Antibody Fv against a Haplochromini reverse transcriptase zinc-binding domain-containing protein

The target is a reverse transcriptase zinc-binding domain-containing protein from Haplochromini, possibly a single domain of it. The binder is an antibody Fv, numbered sequentially along each chain. All structures here are computed, and each effect on binding comes from calculation rather than experiment.

Target sequence: MSMLVLNYWTPSKLVRLKLVDNDTCWKCHEEAGTLVHMLYTCRKNDYLWDGIINLVNDIFKLNRSKSPAVCVLGLLPDNSILSRRQRLWMRLAFITGCRIILRHWKSSSPCSLREWTEQMSKMALYERVV

Starting VH and VL: VH: EVHLVESGGALVKPGGSLKLSCAASGFTSIFDYMSWVRQTPDKRLEWVATILVLFGTLYYPDSVKGQFTISRDNAKNTLYLQMSSLKSEDTAMYYCSIHNPLGDYYWGQGTSVTVSS VL: DVLMTQTPLSLPVSLGDQASISCKSSQSLLRNNGENNLEWYLQKPGQSPKLLVYKASNRYSGVPDRFSGSGSGTDFTLKISRVEAEDLGTYYCFQRVYTPDAFGGGTKLEIK

Modelled complex:
């Protein structure tokens, strides 16, 4: 899953390959556009990640802060009170956040929580058939 | 918009059983919490049960645990409350409500349950 | 269990007055994200409760701007800047942070 993100061009990768002069993030224009920045630390992603973590906290009765380990890498803390299905869904929630960001990789439009909820609803129907 | 219509309220003798229904139109979200809330004759509001659509997770206060059962029919988009061993203190207007973390809030008009000899 | 205490129980007003309703919870409703999960409802006679304010201070869609919610942690206030006849009824605060979910006892807003 995370191997798909390695094929995406970042401002920092483009400067390293000498294709552009400027490695600044093309979304926020404030910091270097590394992969971790483009997927997570860029403040333009805050509304999406905050929305996802708030929804996950609400659903699972948690009170966690977001982190790049959880949101980008899918590294969930061990939590014996959640079922295997619940942990899988939580992992898919964060993977889908990354997929939304990748879909809008070069777009100036902010990523929307609504698009995320639509994608999560589609995946739930698909998995029920399986 | 979602519209909620409750039904099944009745006059029931103590010890009896009753099943309430709440038909939801326009409802499709897996993120919905569907709840029953009752209002007693003294106008107090009391939460009585919730189901999270996504996992079918059930929530009850201790006061009705083992007495009431919430359930949902996905195909009919209908919420149920099965009530058993009814007591006079269960006399109330029973409302169906929906809330989700995306900011949608809906209430029905209620169905009246009276438990009396 | 979280106790939700509303004051006053009855609030007589003249039309055009400012009204203020207090709700205190026995436990903090403040979440790590800085949000307070407290809701305010109005129930007019013969109607179901209707949401006015969510997350302590956000007006729900269609709610007039004369309604404002404030507070954090355990102490919350609903203010009505100029009471109109359509505002009369019973106001409830509600929390769903801790199970069991709990309403306040209600505050009846009525004409003097």
């Amino acid at each position: 899953m995370s191997m798909l993100v390695l094929n995406y061009w970042t401002p920092s990768k483009l400067v390293r390959l000498k294709l552009v002069d400027n490695d600044t993030c093309w979304k926020c224009h404030e910091e270097a556009g590394t992969l971790v920045h483009m997927l997570y630390t860029c403040r333009k992603n805050d509304y999406l990640w905050d929305g996802i973590i708030n929804l996950v906290n609400d659903i699972f009765k948690l009170n966690r802060s977001k982190s790049p380990a959880v949101c980008v890498l899918g590294l969930l803390p061990d939590n014996s009170i959640l079922s295997r299905r619940q942990r899988l869904w939580m992992r898919l929630a964060f993977i889908t956040g990354c997929r939304i960001i990748l879909r809008h990789w070069k777009s100036s439009s902010p990523c929307s929580l609504r698009e995320w909820t639509e994608q999560m609803s589609k995946m739930a129907l698909y998995e029920r058939v399986v | 918009e979602v519209h909620l219509v409750e039904s099944g309220g009745a006059l029931v003798k103590p010890g009896g059983s009753l099943k309430l229904s709440c038909a939801a139109s326009g409802f499709t979200s897996i993120f919905d919490y569907m709840s029953w809330v009752r209002q007693t004759p003294d106008k107090r509001l009391e939460w009585v049960a919730t189901i999270l659509v996504l996992f079918g997770t059930l929530y009850y206060p201790d006061s009705v645990k083992g007495q009431f059962t919430i359930s949902r029919d996905n195909a009919k988009n209908t919420l149920y409350l099965q009530m058993s061993s009814l007591k006079s203190e269960d006399t109330a207007m029973y409302y169906c409500s929906i809330h989700n973390p995306l900011g949608d809030y809906y209430w029905g008009q209620g169905t009246s349950v009276t438990v009396s000899s | 269990d979280v106790l939700m205490t509303q004051t006053p129980l009855s609030l007589p007003v003249s039309l055009g007055d400012q009204a203020s309703i207090s709700c205190k919870s026995s436990q903090s409703l403040l979440r790590n994200n800085g949000e307070n999960n407290l809701e305010w409802y109005l129930q007019k006679p013969g109607q179901s409760p209707k949401l006015l304010v969510y997350k302590a201070s956000n007006r729900y869609s269609g709610v007039p701007d004369r309604f404002s919610g404030s507070g954090s942690g355990t102490d919350f206030t609903l203010k009505i800047s100029r009471v109109e006849a359509e505002d009369l009824g019973t106001y409830y605060c509600f929390q769903r942070v801790y199970t069991p979910d709990a309403f306040g006892g209600g505050t009846k807003l009525e004409i003097k």

Binder residues are labelled VH or VL, and unlabelled residues belong to the target. The site has a helical face, including L55, D58, I59, F60, R85, Q86, W89, W116 and T117, and a loop from K61 to S65. Initially VH covers the helices, while VL hydrogen-bonds to N54, L62 and N63. Each variant is made from, and compared with, the parent, meaning the best design so far.

With VH L52K, predicted binding goes up. The leucine in CDR-H2 only grazes I59, whereas lysine hydrogen-bonds to the backbone of D58 and I59, probably because its long side chain brings an amine to their carbonyls. VH Y33 also gains a bond to the I59 backbone, and K61 picks up a hydrogen bond from VL T99 and a salt bridge from VL D101. VH F55 loses contact with I59. This variant becomes the parent.

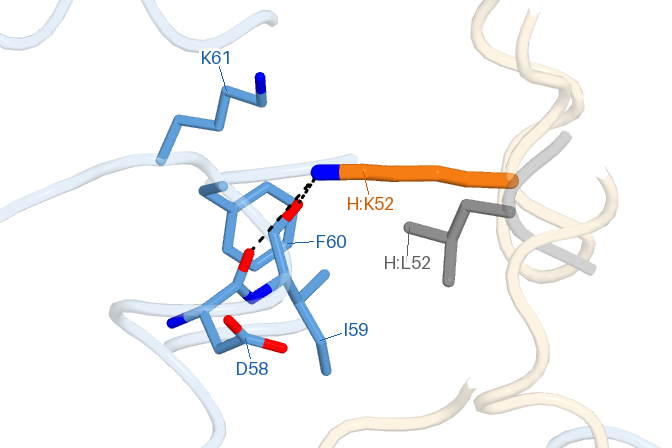
VH L52K beside target D58, I59, F60 and K61, with the old side chain gray, the new one orange and target residues blue. These views use one predicted model apiece and draw its polar contacts as dashes; only those that persist from model to model count as bonds in the text.

When VL Y98Q goes into the binder, predicted affinity falls. The CDR-L3 tyrosine only brushes K61, and glutamine makes no lasting contact. The pose shifts, bringing VH I30 and VH F31 onto M120 and taking VH F31 off L55 and VH Y33 off D58. The tyrosine's slight contact does not explain this movement.

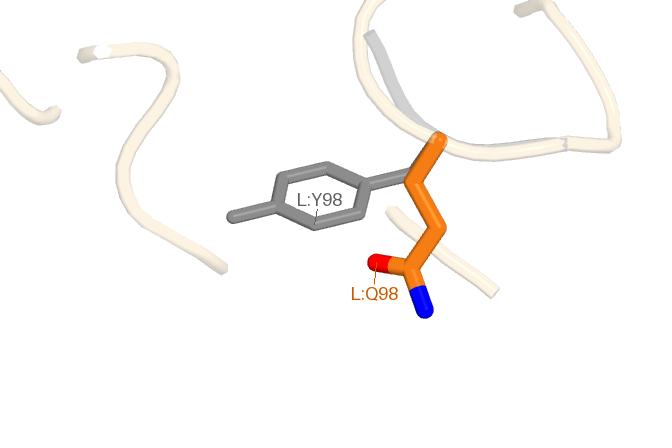
VL Y98Q, with the old binder laid onto the new pose and no target residue near enough to draw.

The VH L54A/L102M plus VL R31L variant is predicted to perform far worse than the parent. In the parent, VH L54 lies against I59 and W89, VH L102 against L55 and T117, and VL R31 against N63. The variant cannot be placed reliably on the target. Alanine may leave a hydrophobic gap, but the three effects cannot be separated.

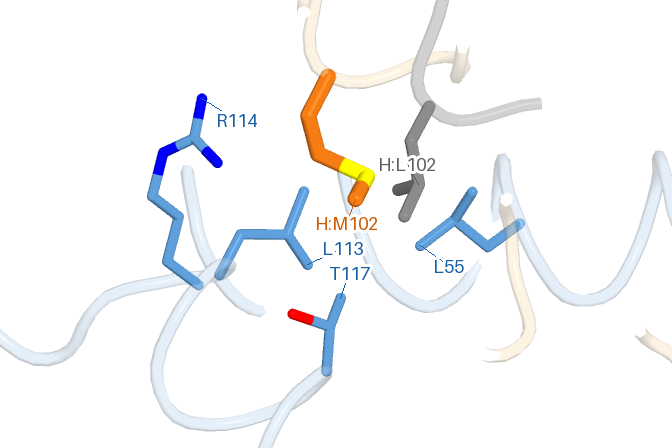
VH L102M with target L55, L113, R114 and T117.

For VH F55S, the predicted outcome is a large loss of affinity. The CDR-H2 phenylalanine sits among F60, R85, Q86 and W89, while serine holds none of them. The binder shifts toward M120 and S121, losing contacts with L55 and D58. A small polar group apparently cannot replace a broad ring among these bulky side chains.

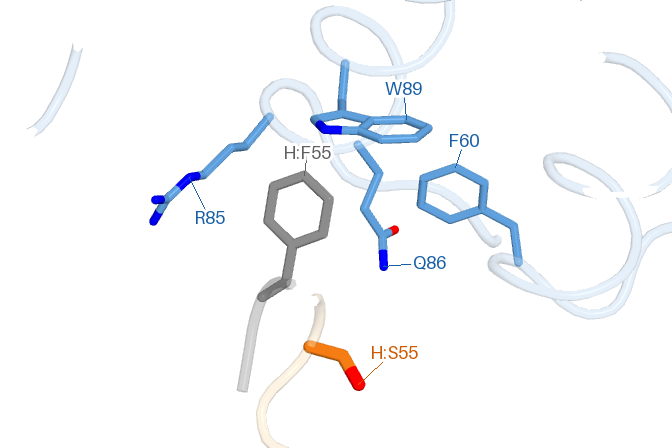
VH F55S with target F60, R85, Q86 and W89.

VH F31Y/K52L/L102F, placed in the parent, shifts modelled binding sharply for the worse. At VH 31 in CDR-H1, tyrosine keeps I59 and W89 and reaches M120, but gives up L55, W116 and T117. Restoring leucine at VH 52 removes the lysine's backbone bonds, while VH F102 keeps the same partners as the leucine it replaces. The reversion probably contributes, and the added hydroxyl may fit poorly in a hydrophobic patch.

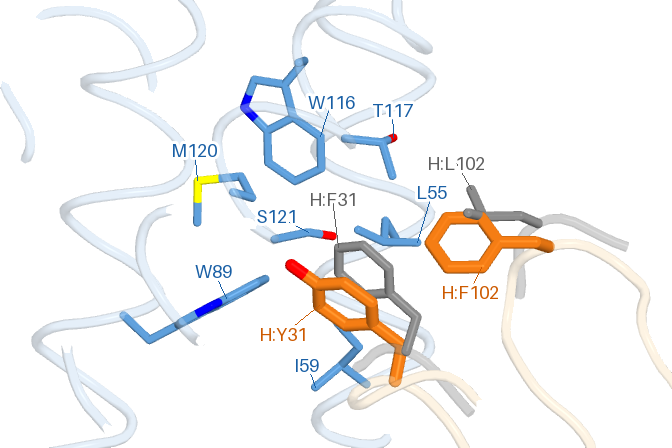
VH F31Y/L102F with target L55, I59, W89, W116, T117, M120 and S121.

Predicted binding after VH L54F/L102V plus VL R31E is greatly reduced. No dependable pose emerges, so the new contacts are unknown. Phenylalanine could crowd I59 and W89, valine has less reach toward L55 and T117, and glutamate reverses the charge beside N63. Any of these could contribute.

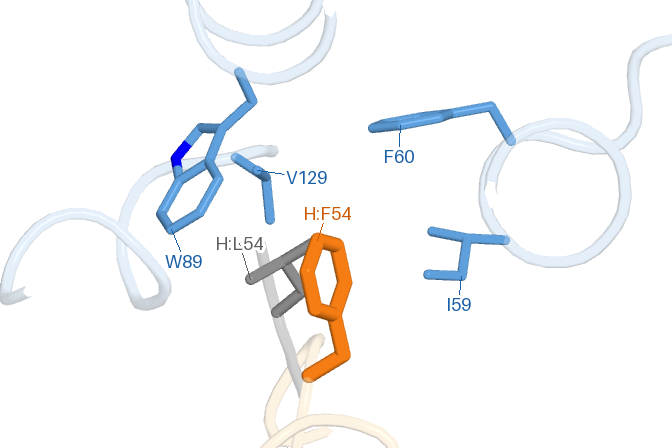
VH L54F with target I59, F60, W89 and V129.

With VH F55L, predicted binding goes down steeply. Leucine leaves all four of the ring's partners and meets V130 in a shifted pose, again with contacts lost at L55 and D58. Taken with the serine result, this suggests that hydrophobicity alone is insufficient and that the ring's size and flat shape matter.

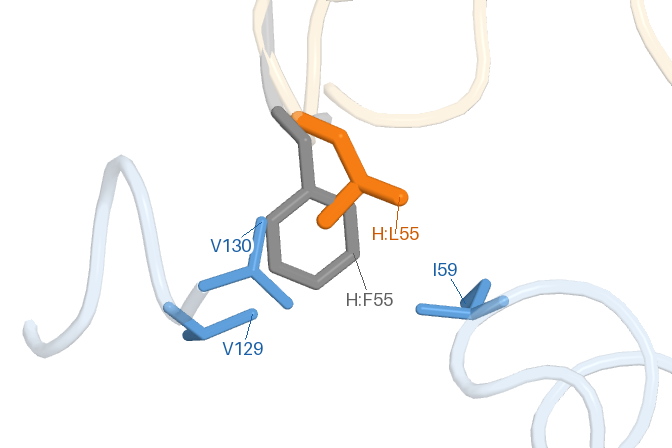
VH F55L with target I59, V129 and V130, the old binder laid onto the new pose.

When VL R31Q goes into the binder, predicted affinity falls a long way. The CDR-L1 arginine rests against N63 in the parent, and with glutamine the complex has no reliable pose. That modest contact hardly explains the loss, although arginine's length or charge may help position the loop. This substitution is costly alone, so the earlier combinations that replace VL R31 say little about their VH substitutions.

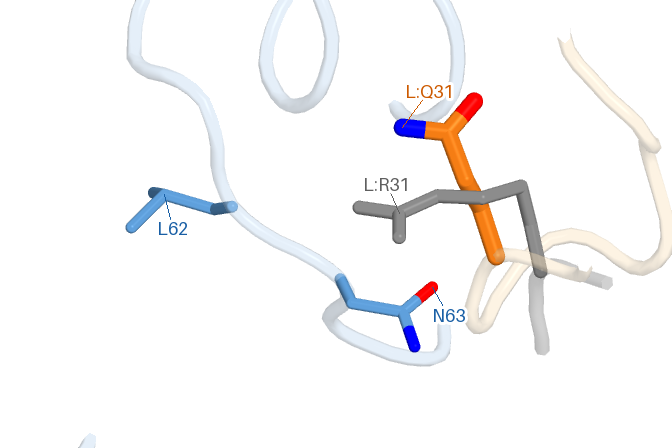
VL R31Q with target L62 and N63, the variant laid onto the parent's pose.

The VH K52Y/L54V plus VL R31S variant is computed to perform far worse than the parent. It removes the amine that bonds to the D58 and I59 backbone, shortens the side chain against I59 and W89, and replaces the arginine at N63. Its placement is too uncertain to show new contacts, and no substitution can be singled out.

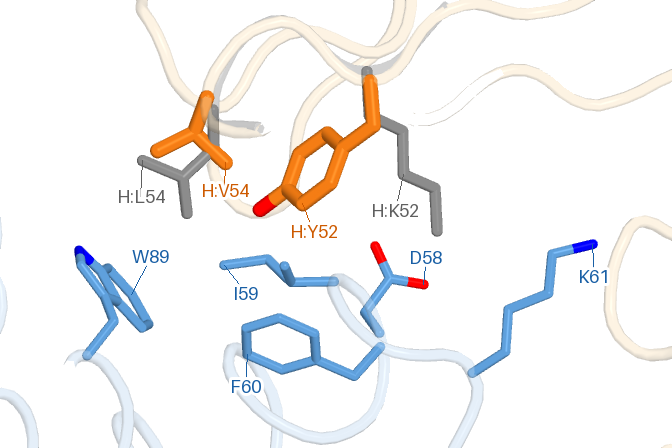
VH K52Y/L54V with target D58, I59, F60, K61 and W89, the variant laid onto the parent's pose.

For VH L102I plus VL N33A/Y98E, the prediction is essentially no change in affinity. Isoleucine in CDR-H3 keeps L55 and T117 and adds L113. VL A33 loses the asparagine's hydrogen bond to N54, but VL E35 forms one, and VL E98 brushes K61 as tyrosine did. The VL R96 backbone also bonds to K61, while VH P101 leaves D58. Gains and losses may cancel, and the parent is kept.

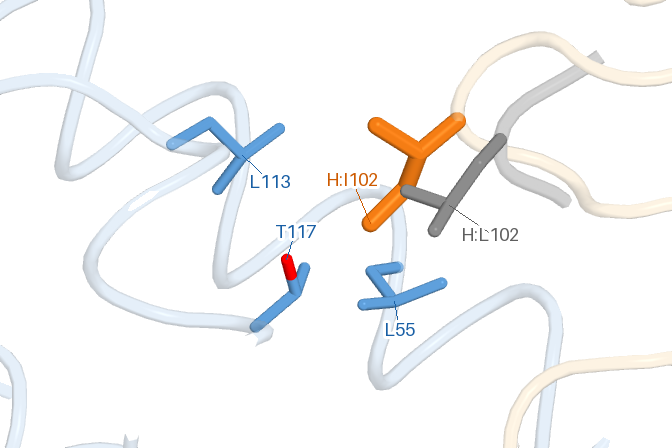
VH L102I with target L55, L113 and T117.

VH F31E/P101N plus VL R31Y, placed in the parent, shifts predicted binding very unfavorably. No trustworthy pose is found. Glutamate replaces a ring surrounded by L55, I59, W89, W116 and T117, where burying a charge is likely to be expensive. The proline against L55 and D58 and the arginine against N63 go too, so the cause remains open.

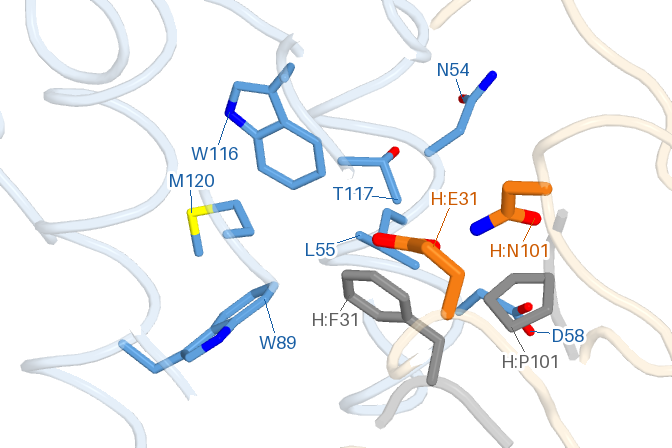
VH F31E/P101N with target N54, L55, D58, W89, W116, T117 and M120.

Modelled binding after VH I30L/P101Y plus VL R96Y is much reduced. VH 30 moves from S121 and A124 to R128, and VH 101 from L55 and D58 to T117. VH Y33 loses D58, while VL Y96 barely reaches D58 and K61. Tyrosine may be too bulky for the proline's place, though it is not tested alone.

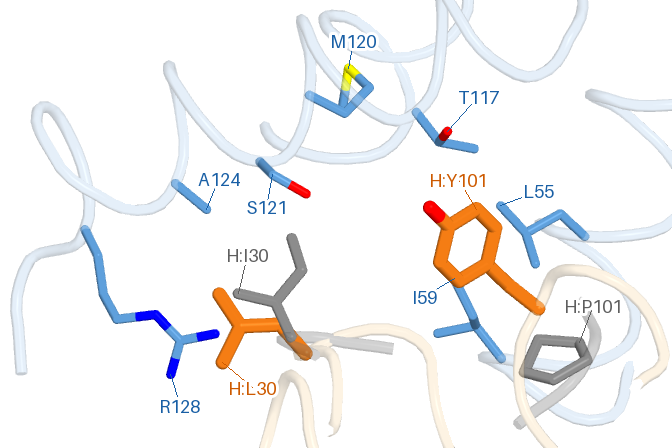
VH I30L/P101Y with target L55, I59, T117, M120, S121, A124 and R128.

With VH P101L plus VL N32Q/D101E, predicted binding drops sharply. Leucine keeps the proline's partners, but VL Q32 merely touches N63, without the asparagine's hydrogen bonds. VL E101 loses the salt bridge to K61, which now lies near the like charge of VH K52. VH F31 and VH L102 both leave L55. Each VL substitution adds just one methylene, which suggests that these polar contacts depend on exact reach.

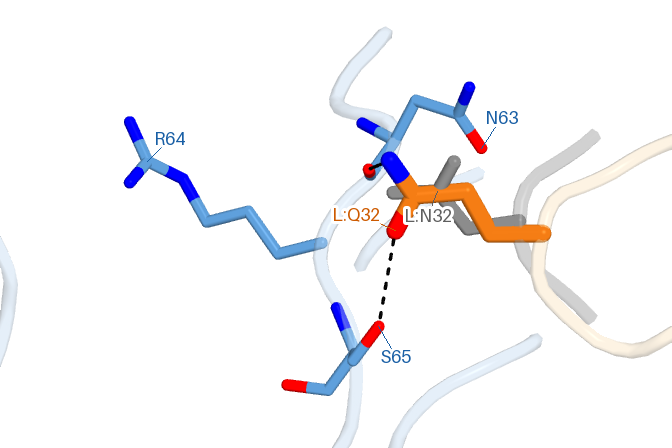
VL N32Q with target N63, R64 and S65.

When VH F55D plus VL R31S/Y98Q goes into the binder, predicted affinity falls heavily. There is no credible pose to inspect. Aspartate removes the ring from F60 and W89, and any attraction to R85 seems not to compensate. The arginine at N63 and the tyrosine near K61 are also gone, and all three positions have shown predicted losses when changed alone.

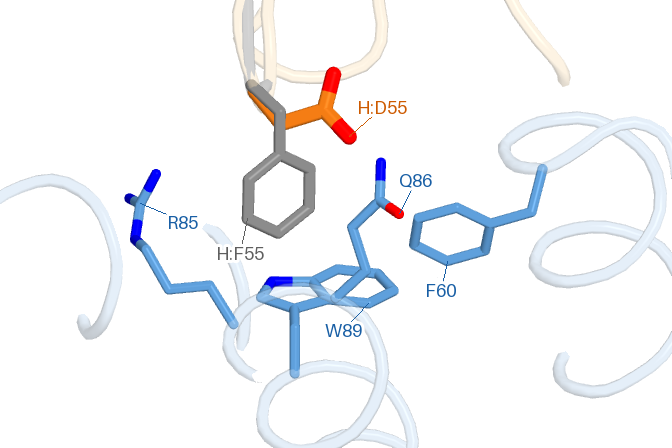
VH F55D with target F60, R85, Q86 and W89, the variant laid onto the parent's pose.

The VL T99I variant is predicted to perform worse than the parent. The CDR-L3 threonine hydrogen-bonds to K61, whereas isoleucine can only lean against it. The VL D101 salt bridge also disappears, and a new bond from the VL R96 backbone to K61 apparently does not make up the difference. This target lysine seems to prefer polar partners.

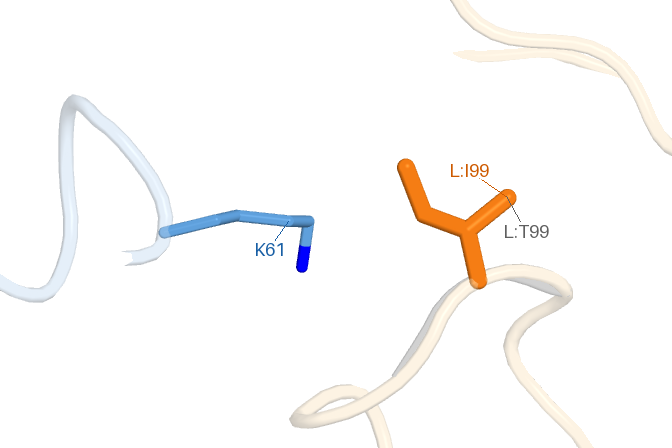
VL T99I with target K61.

For VH Y33G plus VL N32T/N36S, the predicted outcome is a gain of affinity. Glycine gives up the tyrosine's contacts with D58 and I59, but VH K52 now forms a salt bridge with D58, perhaps using the vacated space, while losing its bond to I59. VL T32 retains hydrogen bonding to N63 and trades a bond to that residue's backbone for one to the R64 backbone. VL 36 has no stable contact before or after. Elsewhere, VH I30 gains M120 and VL R96 bonds to K61, while VH F31 loses W89 and VH L102 loses T117. The three substitutions are carried forward together, with none individually credited.

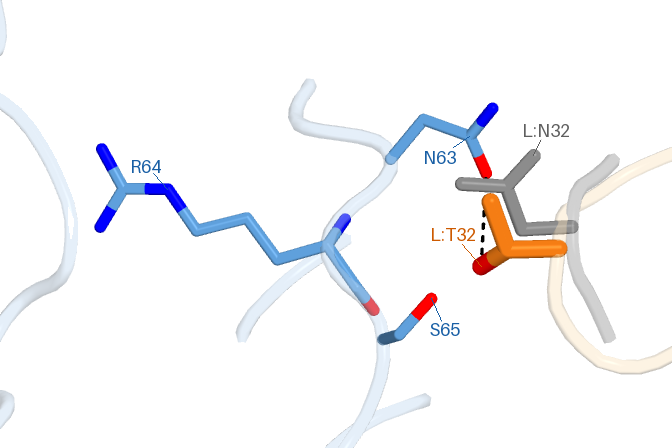
VL N32T with target N63, R64 and S65.

The best design overall carries VH Y33G/L52K and VL N32T/N36S. It is predicted to bind better than the starting Fv, with moderate confidence in the modelled interface.

Final VH and VL: VH: EVHLVESGGALVKPGGSLKLSCAASGFTSIFDGMSWVRQTPDKRLEWVATIKVLFGTLYYPDSVKGQFTISRDNAKNTLYLQMSSLKSEDTAMYYCSIHNPLGDYYWGQGTSVTVSS VL: DVLMTQTPLSLPVSLGDQASISCKSSQSLLRTNGESNLEWYLQKPGQSPKLLVYKASNRYSGVPDRFSGSGSGTDFTLKISRVEAEDLGTYYCFQRVYTPDAFGGGTKLEIK

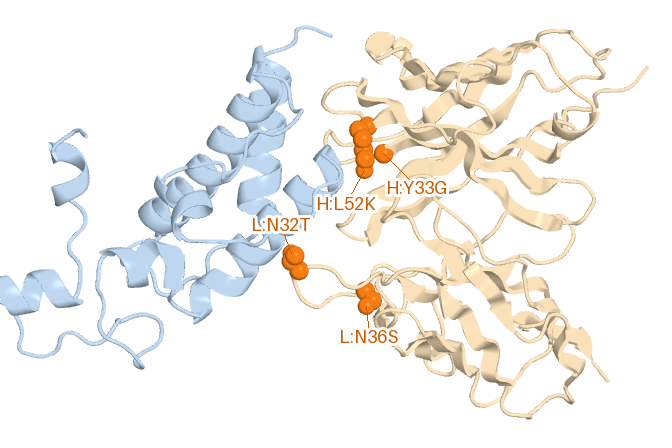
The final complex, with the target pale blue, the binder pale orange and side chains that differ from the start as orange spheres.

On the helical face, the predictions favor hydrophobic side chains of the right shape. The clearest case is phenylalanine at VH 55, against F60, R85, Q86 and W89. VH F31, VH L54 and compact VH P101 cover the surface around L55 and I59, although they are only varied in combinations, and VH 102 appears to accept leucine or isoleucine.

Around D58 and the loop, the predictions favor well-placed polar groups: lysine at VH 52 for D58, threonine at VL 99 and aspartate at VL 101 for K61, and arginine at VL 31 with a short hydrogen-bonding residue at VL 32 for L62 to R64. They argue against shrinking the VH 55 ring, replacing VL R31, putting glutamine at VL 98 or making VL 99 hydrophobic, and, less firmly, against lengthening VL 32 or VL 101.